# Reviewing an antibody Fv against ZapA

A lysine projects from a strand of ZapA, a cell division protein from Ligilactobacillus, and meets acidic side chains from both halves of the starting antibody Fv. Every structure and change in binding described here comes from computational prediction, with nothing measured at the bench.

Target: MDEQVRRFKVEIDGQTYTVIGKHSPEHMKAVVDTVEEQLNQIKEMMPSLSREKAAILIALNAVSDQLDKQAQLNELTAGSAKEQE

Starting Fv: VH: EVQLLESGGGVVQPGGSLRLSCAASGFTFSDYEMNWVRQAPGRGLEWVSAISAGIGNTYYADSVKGRFTISRDNSKNTLYLQMNSLRAEDTAVYYCAKDSISGYDDKNNEDLDYWGQGTLVTVSS VL: DIVMTQSPLSLPVTPGEPASISCRSSQSLEFGDFLLVADWYLQKPGQSPQLLIYLNSKRHSGVPDRFSGSGSGTDFTLKISRVEAEDVGVYYCMQEDLVTPTFGQGTRLEIK

Predicted starting complex, target first:
Amino acid sequence: MDEQVRRFKVEIDGQTYTVIGKHSPEHMKAVVDTVEEQLNQIKEMMPSLSREKAAILIALNAVSDQLDKQAQLNELTAGSAKEQE
Amino acid sequence: EVQLLESGGGVVQPGGSLRLSCAASGFTFSDYEMNWVRQAPGRGLEWVSAISAGIGNTYYADSVKGRFTISRDNSKNTLYLQMNSLRAEDTAVYYCAKDSISGYDDKNNEDLDYWGQGTLVTVSS
Amino acid sequence: DIVMTQSPLSLPVTPGEPASISCRSSQSLEFGDFLLVADWYLQKPGQSPQLLIYLNSKRHSGVPDRFSGSGSGTDFTLKISRVEAEDVGVYYCMQEDLVTPTFGQGTRLEIK
């Protein structure tokens, strides 16, 4: 994990933001590229949806995916603990 | 060496217009966000407008939205500020400033690292 | 959106003595690995502003180590361990809320 605070200029939906945080450049780029990809998918399906509503949909999907992956991680670590008995 | 040289200031009546220019050298102009920051006489700094790298998305302080237009000509390494419908409160020295951050480049984490000398705009009532 | 409030607005200092300037933001963010920070600028008499401290505490190239910055949340501080004559000027804090940079009103440091 990179502990260094960094400042980035990122472009999302044609708008530039200054984002400050403890992220590597490679991680931040991957996050932004993923958000852009999802925004493009939403625009194809719902071209008149506002950016605000599209952003909320992306957040809901990301948190749902995070919770699903956390559950999968918990199962894998529980399986490893049993193997080491 | 990074250099920023503003020009185009002067005295203008309320409701008038001026166009400010900022000539840039010493860096790849198109790679960086550029800013206008102003300072009224005897007052503090106020951010006015920014234009992002490349073709450029534009951003404005609420106090100037609809009256000012920022633009850039990357082939001439020049930043512009078109100021219309000028008011007495627009009287200030206007600075051109470079943002050091270029996308995901982690060499620089600074913000406004280079500033020009400023150009004075006086809106006399 | 952000309002940056500096204190004091005028700071007379005897050479060789320390100085401290406070900046308070009306808003803060610390969410996951995302946060807001303060940057500090110095405008010497008759000159353009120059960057002094960025990301709360990092010194811009060429800034002496007598300058230090700190802070978190809404409260940020610039300190000068021993003030010198060339430190005279107006100090501004600045914070950016993703799009819009906002400066404090300035602190005028003078030698008395």

Numbering runs sequentially along each chain and follows no antibody scheme. Binder residues are marked VH or VL, and unmarked residues belong to ZapA. The lysine is K9, and its partners are VH E33, VH D99 and VL E96. The site also takes in neighboring R7, the strand from Q15 to G21, and a helix bearing M28 and V32. Each step modifies the parent sequence, meaning the best design so far.

## 1. VL D33Q/L35D/D39E/L98F

In the parent, VL D33, VL L35 and VL L98 pair with the backbones of K22, I20 and T18 respectively, and VL D39 forms a salt bridge with R7. Predicted binding is reduced. No reliable pose emerges, but one plausible cost is putting a charge where leucine lay against V5 and I20.

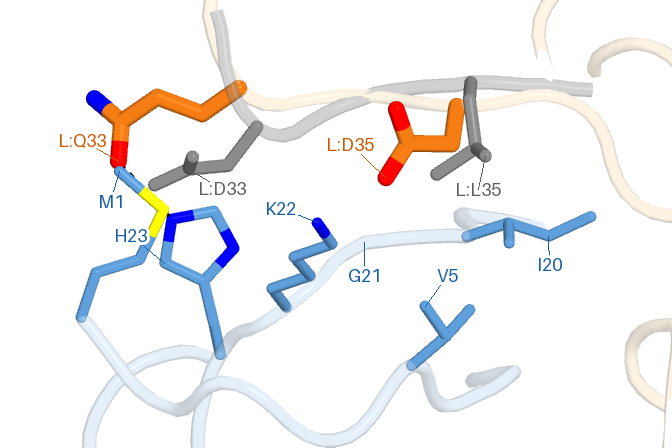
VL D33Q/L35D beside V5, I20, K22 and H23, with old side chains in gray, new ones in orange and target residues in blue. Dashes in these pictures mark polar contacts in a single prediction; the description keeps to bonds found in a majority of the models.

## 2. VH Y104L/D106W and VL D39W

VH Y104 rests among F8, V10, M28, K29 and V32, VH D106 touches P25, and VL D39 pairs with R7. The variant is a poorer predicted binder, and its placement is uncertain. Leucine may cover the tyrosine's patch less fully, while the tryptophans add bulk and remove acids near a basic strand.

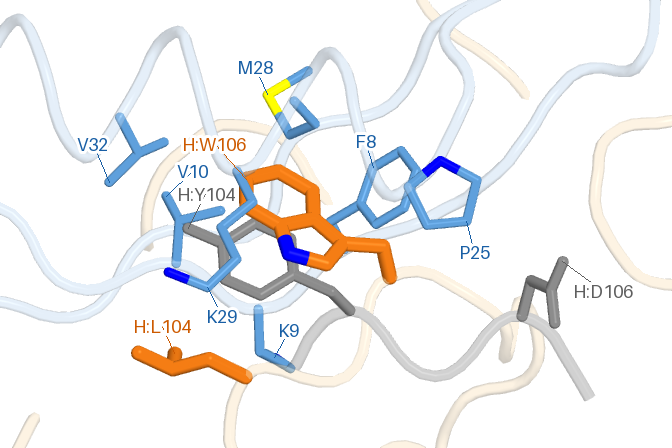
VH Y104L/D106W laid onto the parent's pose, near F8, V10, P25, M28 and V32.

## 3. VH Y59F/D111Y and VL E96G

VH Y59 hydrogen-bonds to T16, VH D111 grazes R7, and VL E96 engages both K9 and T18. Predicted binding is greatly reduced. Losing the glutamate's salt bridge and hydrogen bond is a likely contributor, though there is no dependable structure to confirm it.

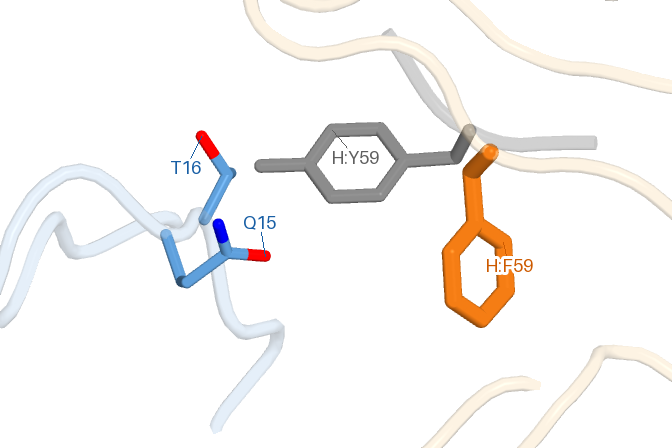
VH Y59F next to Q15 and T16.

## 4. VH N57T and VL F34N/L35E

VH N57 hydrogen-bonds to E11 and the G14 backbone. VL F34 lies against V19, H23 and M28, and VL L35 against V5, I20 and G21. This combination is a poorer predicted binder with no settled pose. Polar replacements in CDR-L1 probably suit that largely nonpolar surface badly.

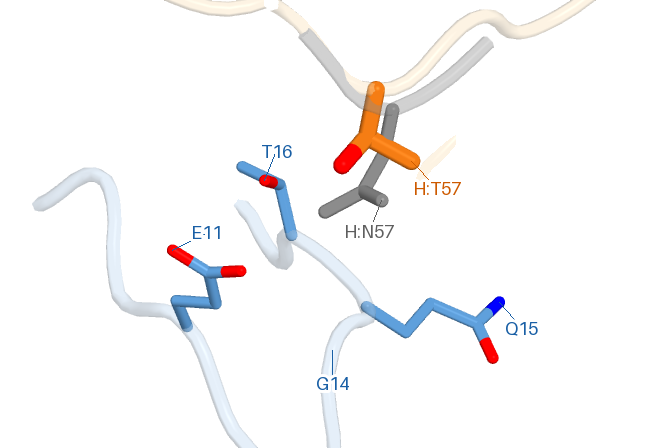
VH N57T near E11, G14, Q15 and T16.

## 5. VH N57H/Y104R/D111E and VL D39E

VH N57 reaches E11 and G14, VH Y104 spans strand and helix, and VH D111 and VL D39 sit by R7. The result is a much poorer predicted binder. Its contacts cannot be assigned, but arginine would bring positive charge onto a hydrophobic patch beside K29.

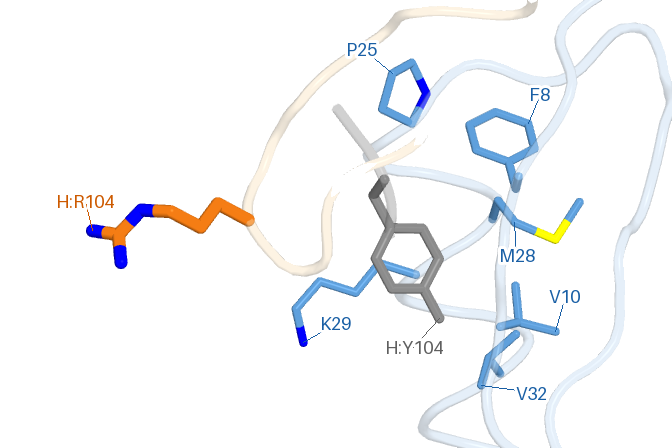
VH Y104R superimposed on the parent's pose, among F8, V10, M28, K29 and V32.

## 6. VH D99W and VL E96H

Both original residues form salt bridges with K9, and VL E96 also hydrogen-bonds to T18. With them replaced, predicted binding is reduced and the docking becomes uncertain. The lysine is probably left short of countercharge and crowded by rings.

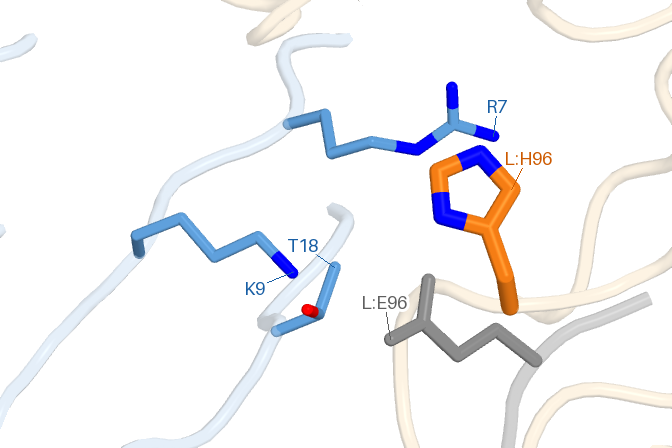
VL E96H placed in the parent's pose, with R7, K9 and T18.

## 7. VH S52R/Y59F/Y104S and VL F34Y

VH S52 and VH Y59 contact T16, while VH Y104 and VL F34 both reach M28. This variant is a poorer predicted binder. Without a trustworthy pose the cause stays open, although serine could cover little of the surface that the VH Y104 ring occupies.

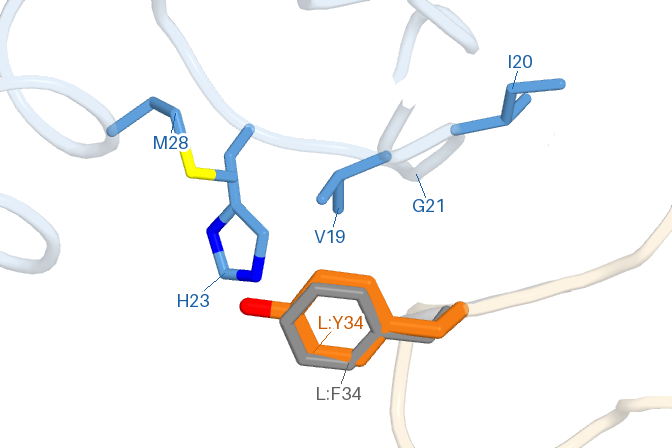
VL F34Y beside V19, H23 and M28.

## 8. VL L55I/E96P

VL L55 leans on V5 and R7, and VL E96 links K9 with T18. Predicted binding is reduced, with no clear arrangement of the complex. Proline supplies neither the charge nor the side-chain hydrogen bond of glutamate, and it may also distort CDR-L3.

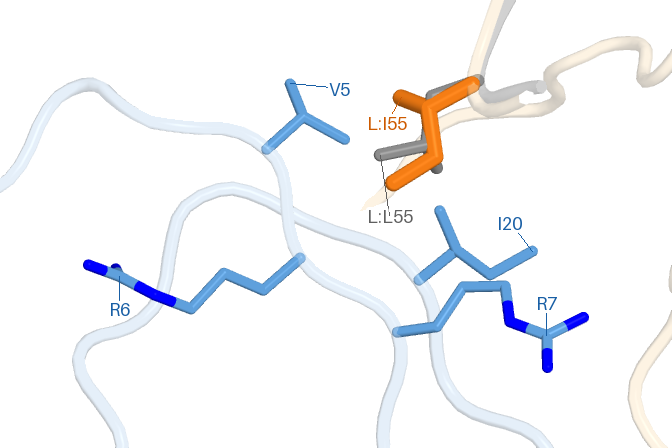
VL L55I near V5, R6, R7 and I20.

## 9. VH I101T/D111S and VL D33R/V99Q

VH I101 lies along R7, F8 and K9, and VH D111 just reaches R7. VL D33 contacts K22 and H23, and VL V99 touches Y17. Predicted binding is improved, and this becomes the parent sequence.

The new residues keep that packing and add hydrogen bonds: VH T101 to R7, VL R33 to the backbones of D2 and K22, and VL Q99 to the T16 backbone. VL R33 also reaches M1, and R7 trades its salt bridge with VL D39 for one with VH D99. Satisfying exposed polar groups may explain the gain, but no single substitution can be credited.

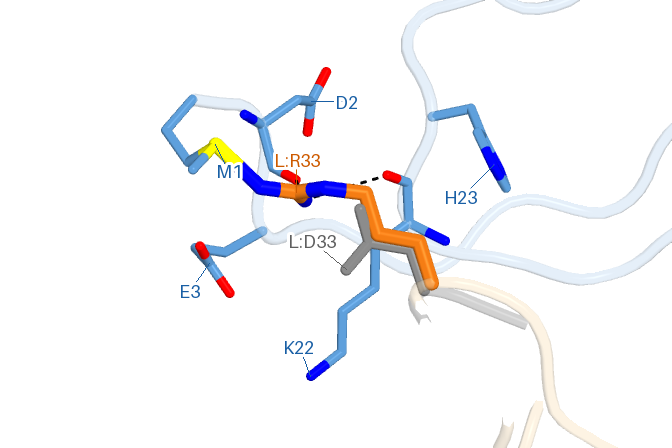
VL D33R with M1, D2, E3, K22 and H23.

## 10. VH Y104F and VL L98I

VH Y104 contacts F8, V10, M28 and K29, while VL L98 touches Y17 and pairs with the T18 backbone. The pair of substitutions gives a poorer predicted binder.

Both replacements retain those contacts, and the phenylalanine adds V32. Elsewhere R7 loses its bonds to VH D99 and VH T101 but regains VL D39 and a backbone bond from VH N109. The contacts offer no clear explanation.

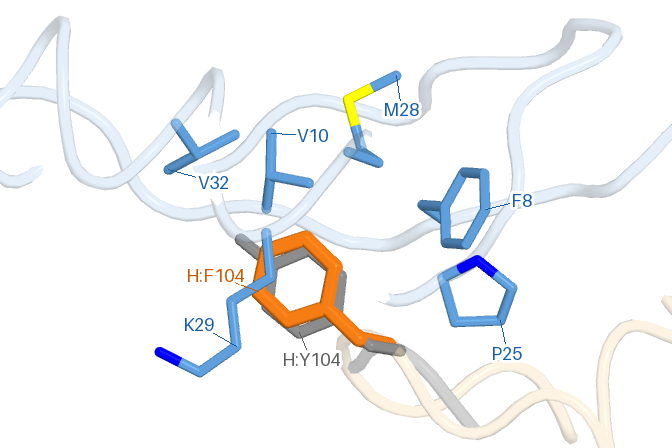
VH Y104F among F8, V10, M28, K29 and V32.

## 11. VL F34L/L35K/D97T/L98T

VL F34 covers V19 and H23, and VL L35 covers V5, I20 and G21. VL D97 brushes T18, and VL L98 rests on Y17. Predicted binding is sharply reduced, and the Fv cannot be placed reliably. Thinning the nonpolar cover of this strand while adding a charge by I20 is a reasonable suspect.

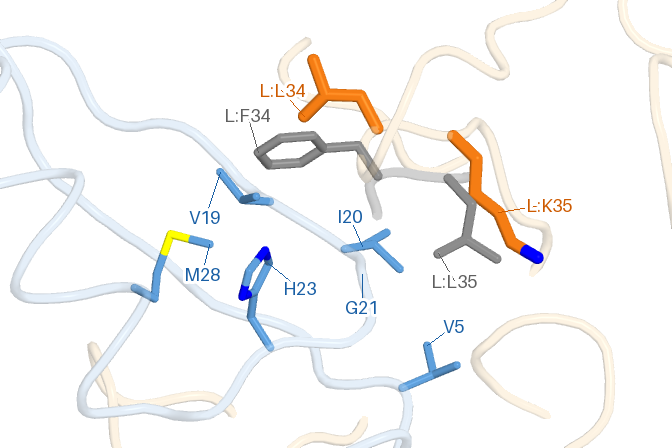
VL F34L/L35K near V5, V19, I20, H23 and M28.

## 12. VH N57S and VL L35V/P101R

VH N57 hydrogen-bonds to G14 and T16, VL L35 touches V5, I20 and G21, and VL P101 has no lasting target contact. The variant is a better predicted binder, and all its substitutions are carried forward.

VH S57 keeps the bond to the G14 backbone. VL V35 contacts only I20 but preserves the backbone pairing, which valine's preference for strand conformations may favor. VL R101 sits near K9, where like charges would normally repel. The contacts alone do not account for the improvement.

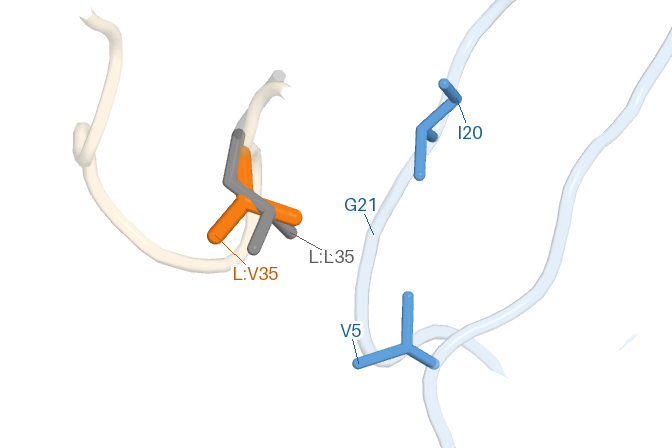
VL L35V beside V5, I20 and G21.

## 13. VH S57Q/G103N and VL V35L/Q99L

Each original residue bonds to target backbone: VH S57 at G14, VH G103 at K9, VL V35 at I20 and VL Q99 at T16. A much poorer predicted binder results.

The bonds to G14 and I20 survive. VH N103 and VL L99 still touch the target but lose their backbone bonds, and VL E96 loses its hydrogen bond to T18. Glycine may permit a close approach to the K9 strand that a side chain obstructs, though its role is not isolated.

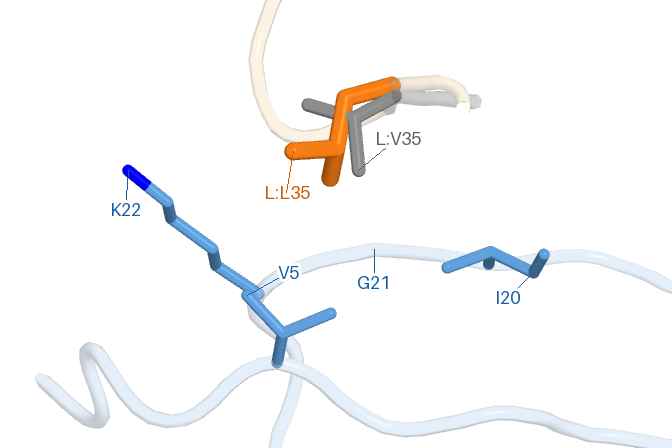
VL V35L with V5, I20, G21 and K22.

## 14. VH T101W and VL E96Y/R101S

VH T101 hydrogen-bonds to R7 and lies along F8 and K9. VL E96 forms salt bridges with R7 and K9, and VL R101 is near K9. Predicted binding is greatly reduced.

VL Y96 contacts R7 and T18 but cannot form salt bridges. VH W101 only skims K9, and VH G103 loses its backbone pairing. Lost charge complementarity and a displaced CDR-H3 probably outweigh any relief from removing the arginine.

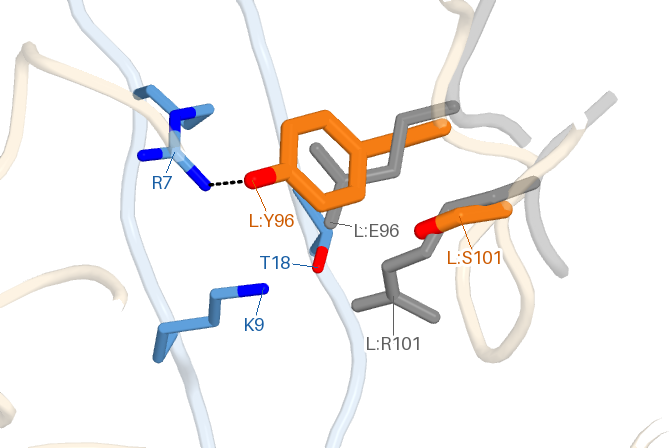
VL E96Y/R101S near R7, K9 and T18.

## 15. VH T101I and VL R33D/V35L/Q99T

VH T101 bonds to R7, while VL R33, VL V35 and VL Q99 bond to the backbones of K22, I20 and T16. All but VL Q99T restore starting residues. The variant is a poorer predicted binder.

VL D33 and VL L35 maintain the backbone pairing. However, VH I101 keeps only a marginal contact with K9, and VL T99 touches Y17 without bonding to T16. This is consistent with the polar contacts from step 9 being useful.

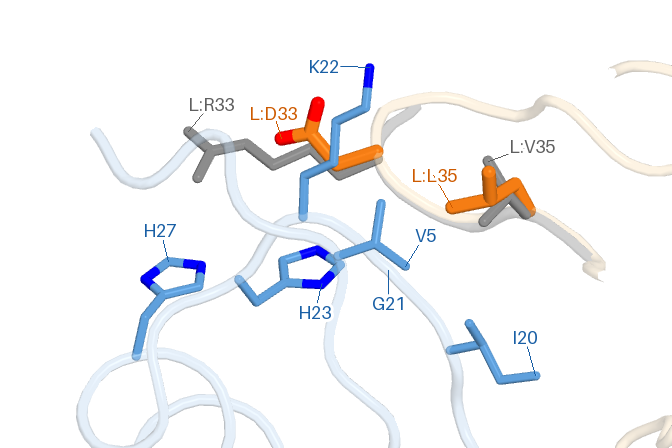
VL R33D/V35L beside V5, I20, G21, K22 and H23.

## 16. VH Y59L/D99T and VL F34Y/L55P

VH Y59 contacts T16, and VH D99 pairs with R7 and K9. VL F34 lies on V19 and H23, and VL L55 on V5 and R7. Predicted binding is much reduced, leaving no credible pose. Removing an acid from the basic pair could be responsible, as could a proline in CDR-L2.

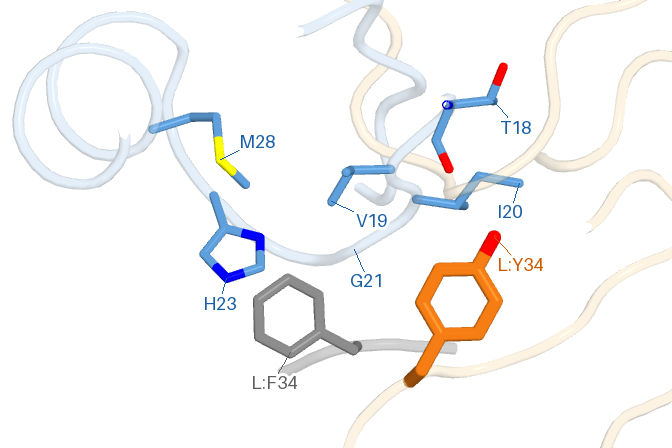
VL F34Y overlaid on the parent's pose, near V19, H23 and M28.

## 17. VH Y59V and VL F31L

VH Y59 rests on T16 and hydrogen-bonds to its backbone, whereas VL F31 makes no persistent target contact. Predicted binding is improved, and both substitutions enter the parent sequence.

Neither new residue engages ZapA steadily. Instead, VH S57 now bonds to both the side chain and backbone of T16, and VL F34 regains M28. The smaller residues may let their neighbors settle against the target, though their separate effects are unknown.

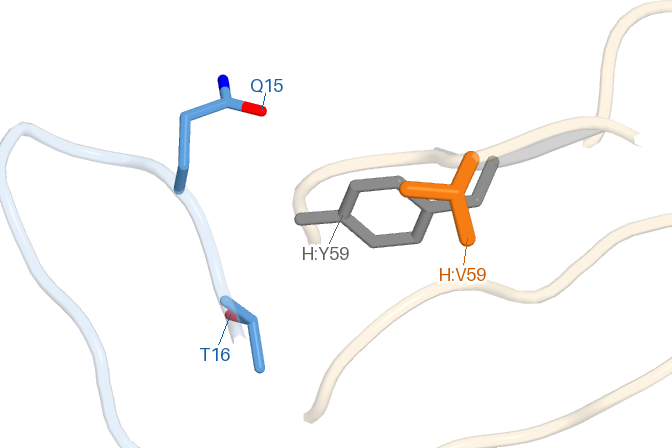
VH Y59V next to Q15 and T16.

## 18. VH S57N/G103H/E110D and VL Y54I

VH S57 bonds to T16, and VH G103 pairs with the K9 backbone. VH E110 and the framework residue VL Y54 have only glancing contact with R7. This variant is a poorer predicted binder.

VH N57 keeps the T16 side-chain bond but shifts its backbone bond to G14. VH H103 still hydrogen-bonds to K9, yet the backbone-to-backbone pairing is gone and VH Y104 loses F8. As in step 13, replacing the glycine may unseat the loop.

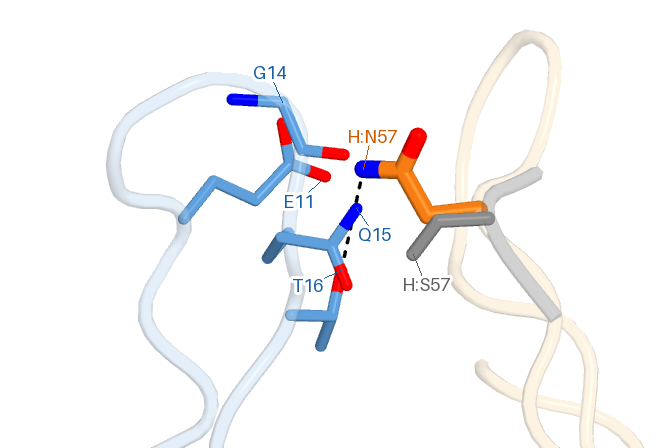
VH S57N near E11, G14, Q15 and T16.

## The resulting design

The best design comes from step 17 and carries VH N57S/Y59V/I101T/D111S and VL F31L/D33R/L35V/V99Q/P101R. It is a much better predicted binder than the starting Fv, and its interface is modelled with moderate confidence.

Final Fv: VH: EVQLLESGGGVVQPGGSLRLSCAASGFTFSDYEMNWVRQAPGRGLEWVSAISAGIGSTVYADSVKGRFTISRDNSKNTLYLQMNSLRAEDTAVYYCAKDSTSGYDDKNNESLDYWGQGTLVTVSS VL: DIVMTQSPLSLPVTPGEPASISCRSSQSLELGRFVLVADWYLQKPGQSPQLLIYLNSKRHSGVPDRFSGSGSGTDFTLKISRVEAEDVGVYYCMQEDLQTRTFGQGTRLEIK

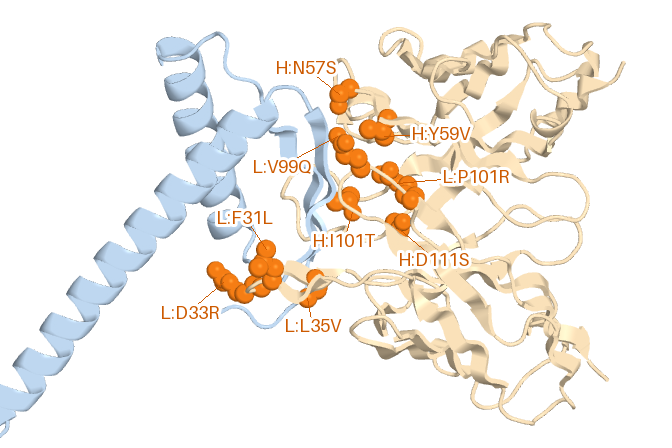
The whole final complex, with ZapA in pale blue, the Fv in pale orange and side chains that differ from the start as orange spheres.

## What ZapA wants from a binder

Every step changes several residues, so preferences at individual positions are inferences. The predictions favor acids around K9 and R7, supplied by VH E33, VH D99, VL D39 and VL E96. Predicted binding is reduced in every variant that replaces one of the last three, while VH E33 is untested. With those acids in place, the nearby VL R101 is tolerated.

They also favor pairing with the target's backbone: VH G103 with K9, VL L98 with T18, VL V35 with I20 and VL R33 with K22. Around these, the preferred side chains are small and polar at VH 57 and VH 101, with glutamine at VL 99 long enough to reach the T16 backbone. VH 59 needs no direct contact, and valine serves there.

On the nonpolar surfaces, the favored arrangement is tyrosine at VH 104 between strand and helix, phenylalanine at VL 34 over V19 and M28, and a compact hydrophobic residue at VL 35 against I20. The predictions argue against charges at VL 35, any side chain at VH 103, great bulk at VH 101 and removal of the acids around K9. Even conservative changes to the two aromatic residues appear only in poorer predicted binders.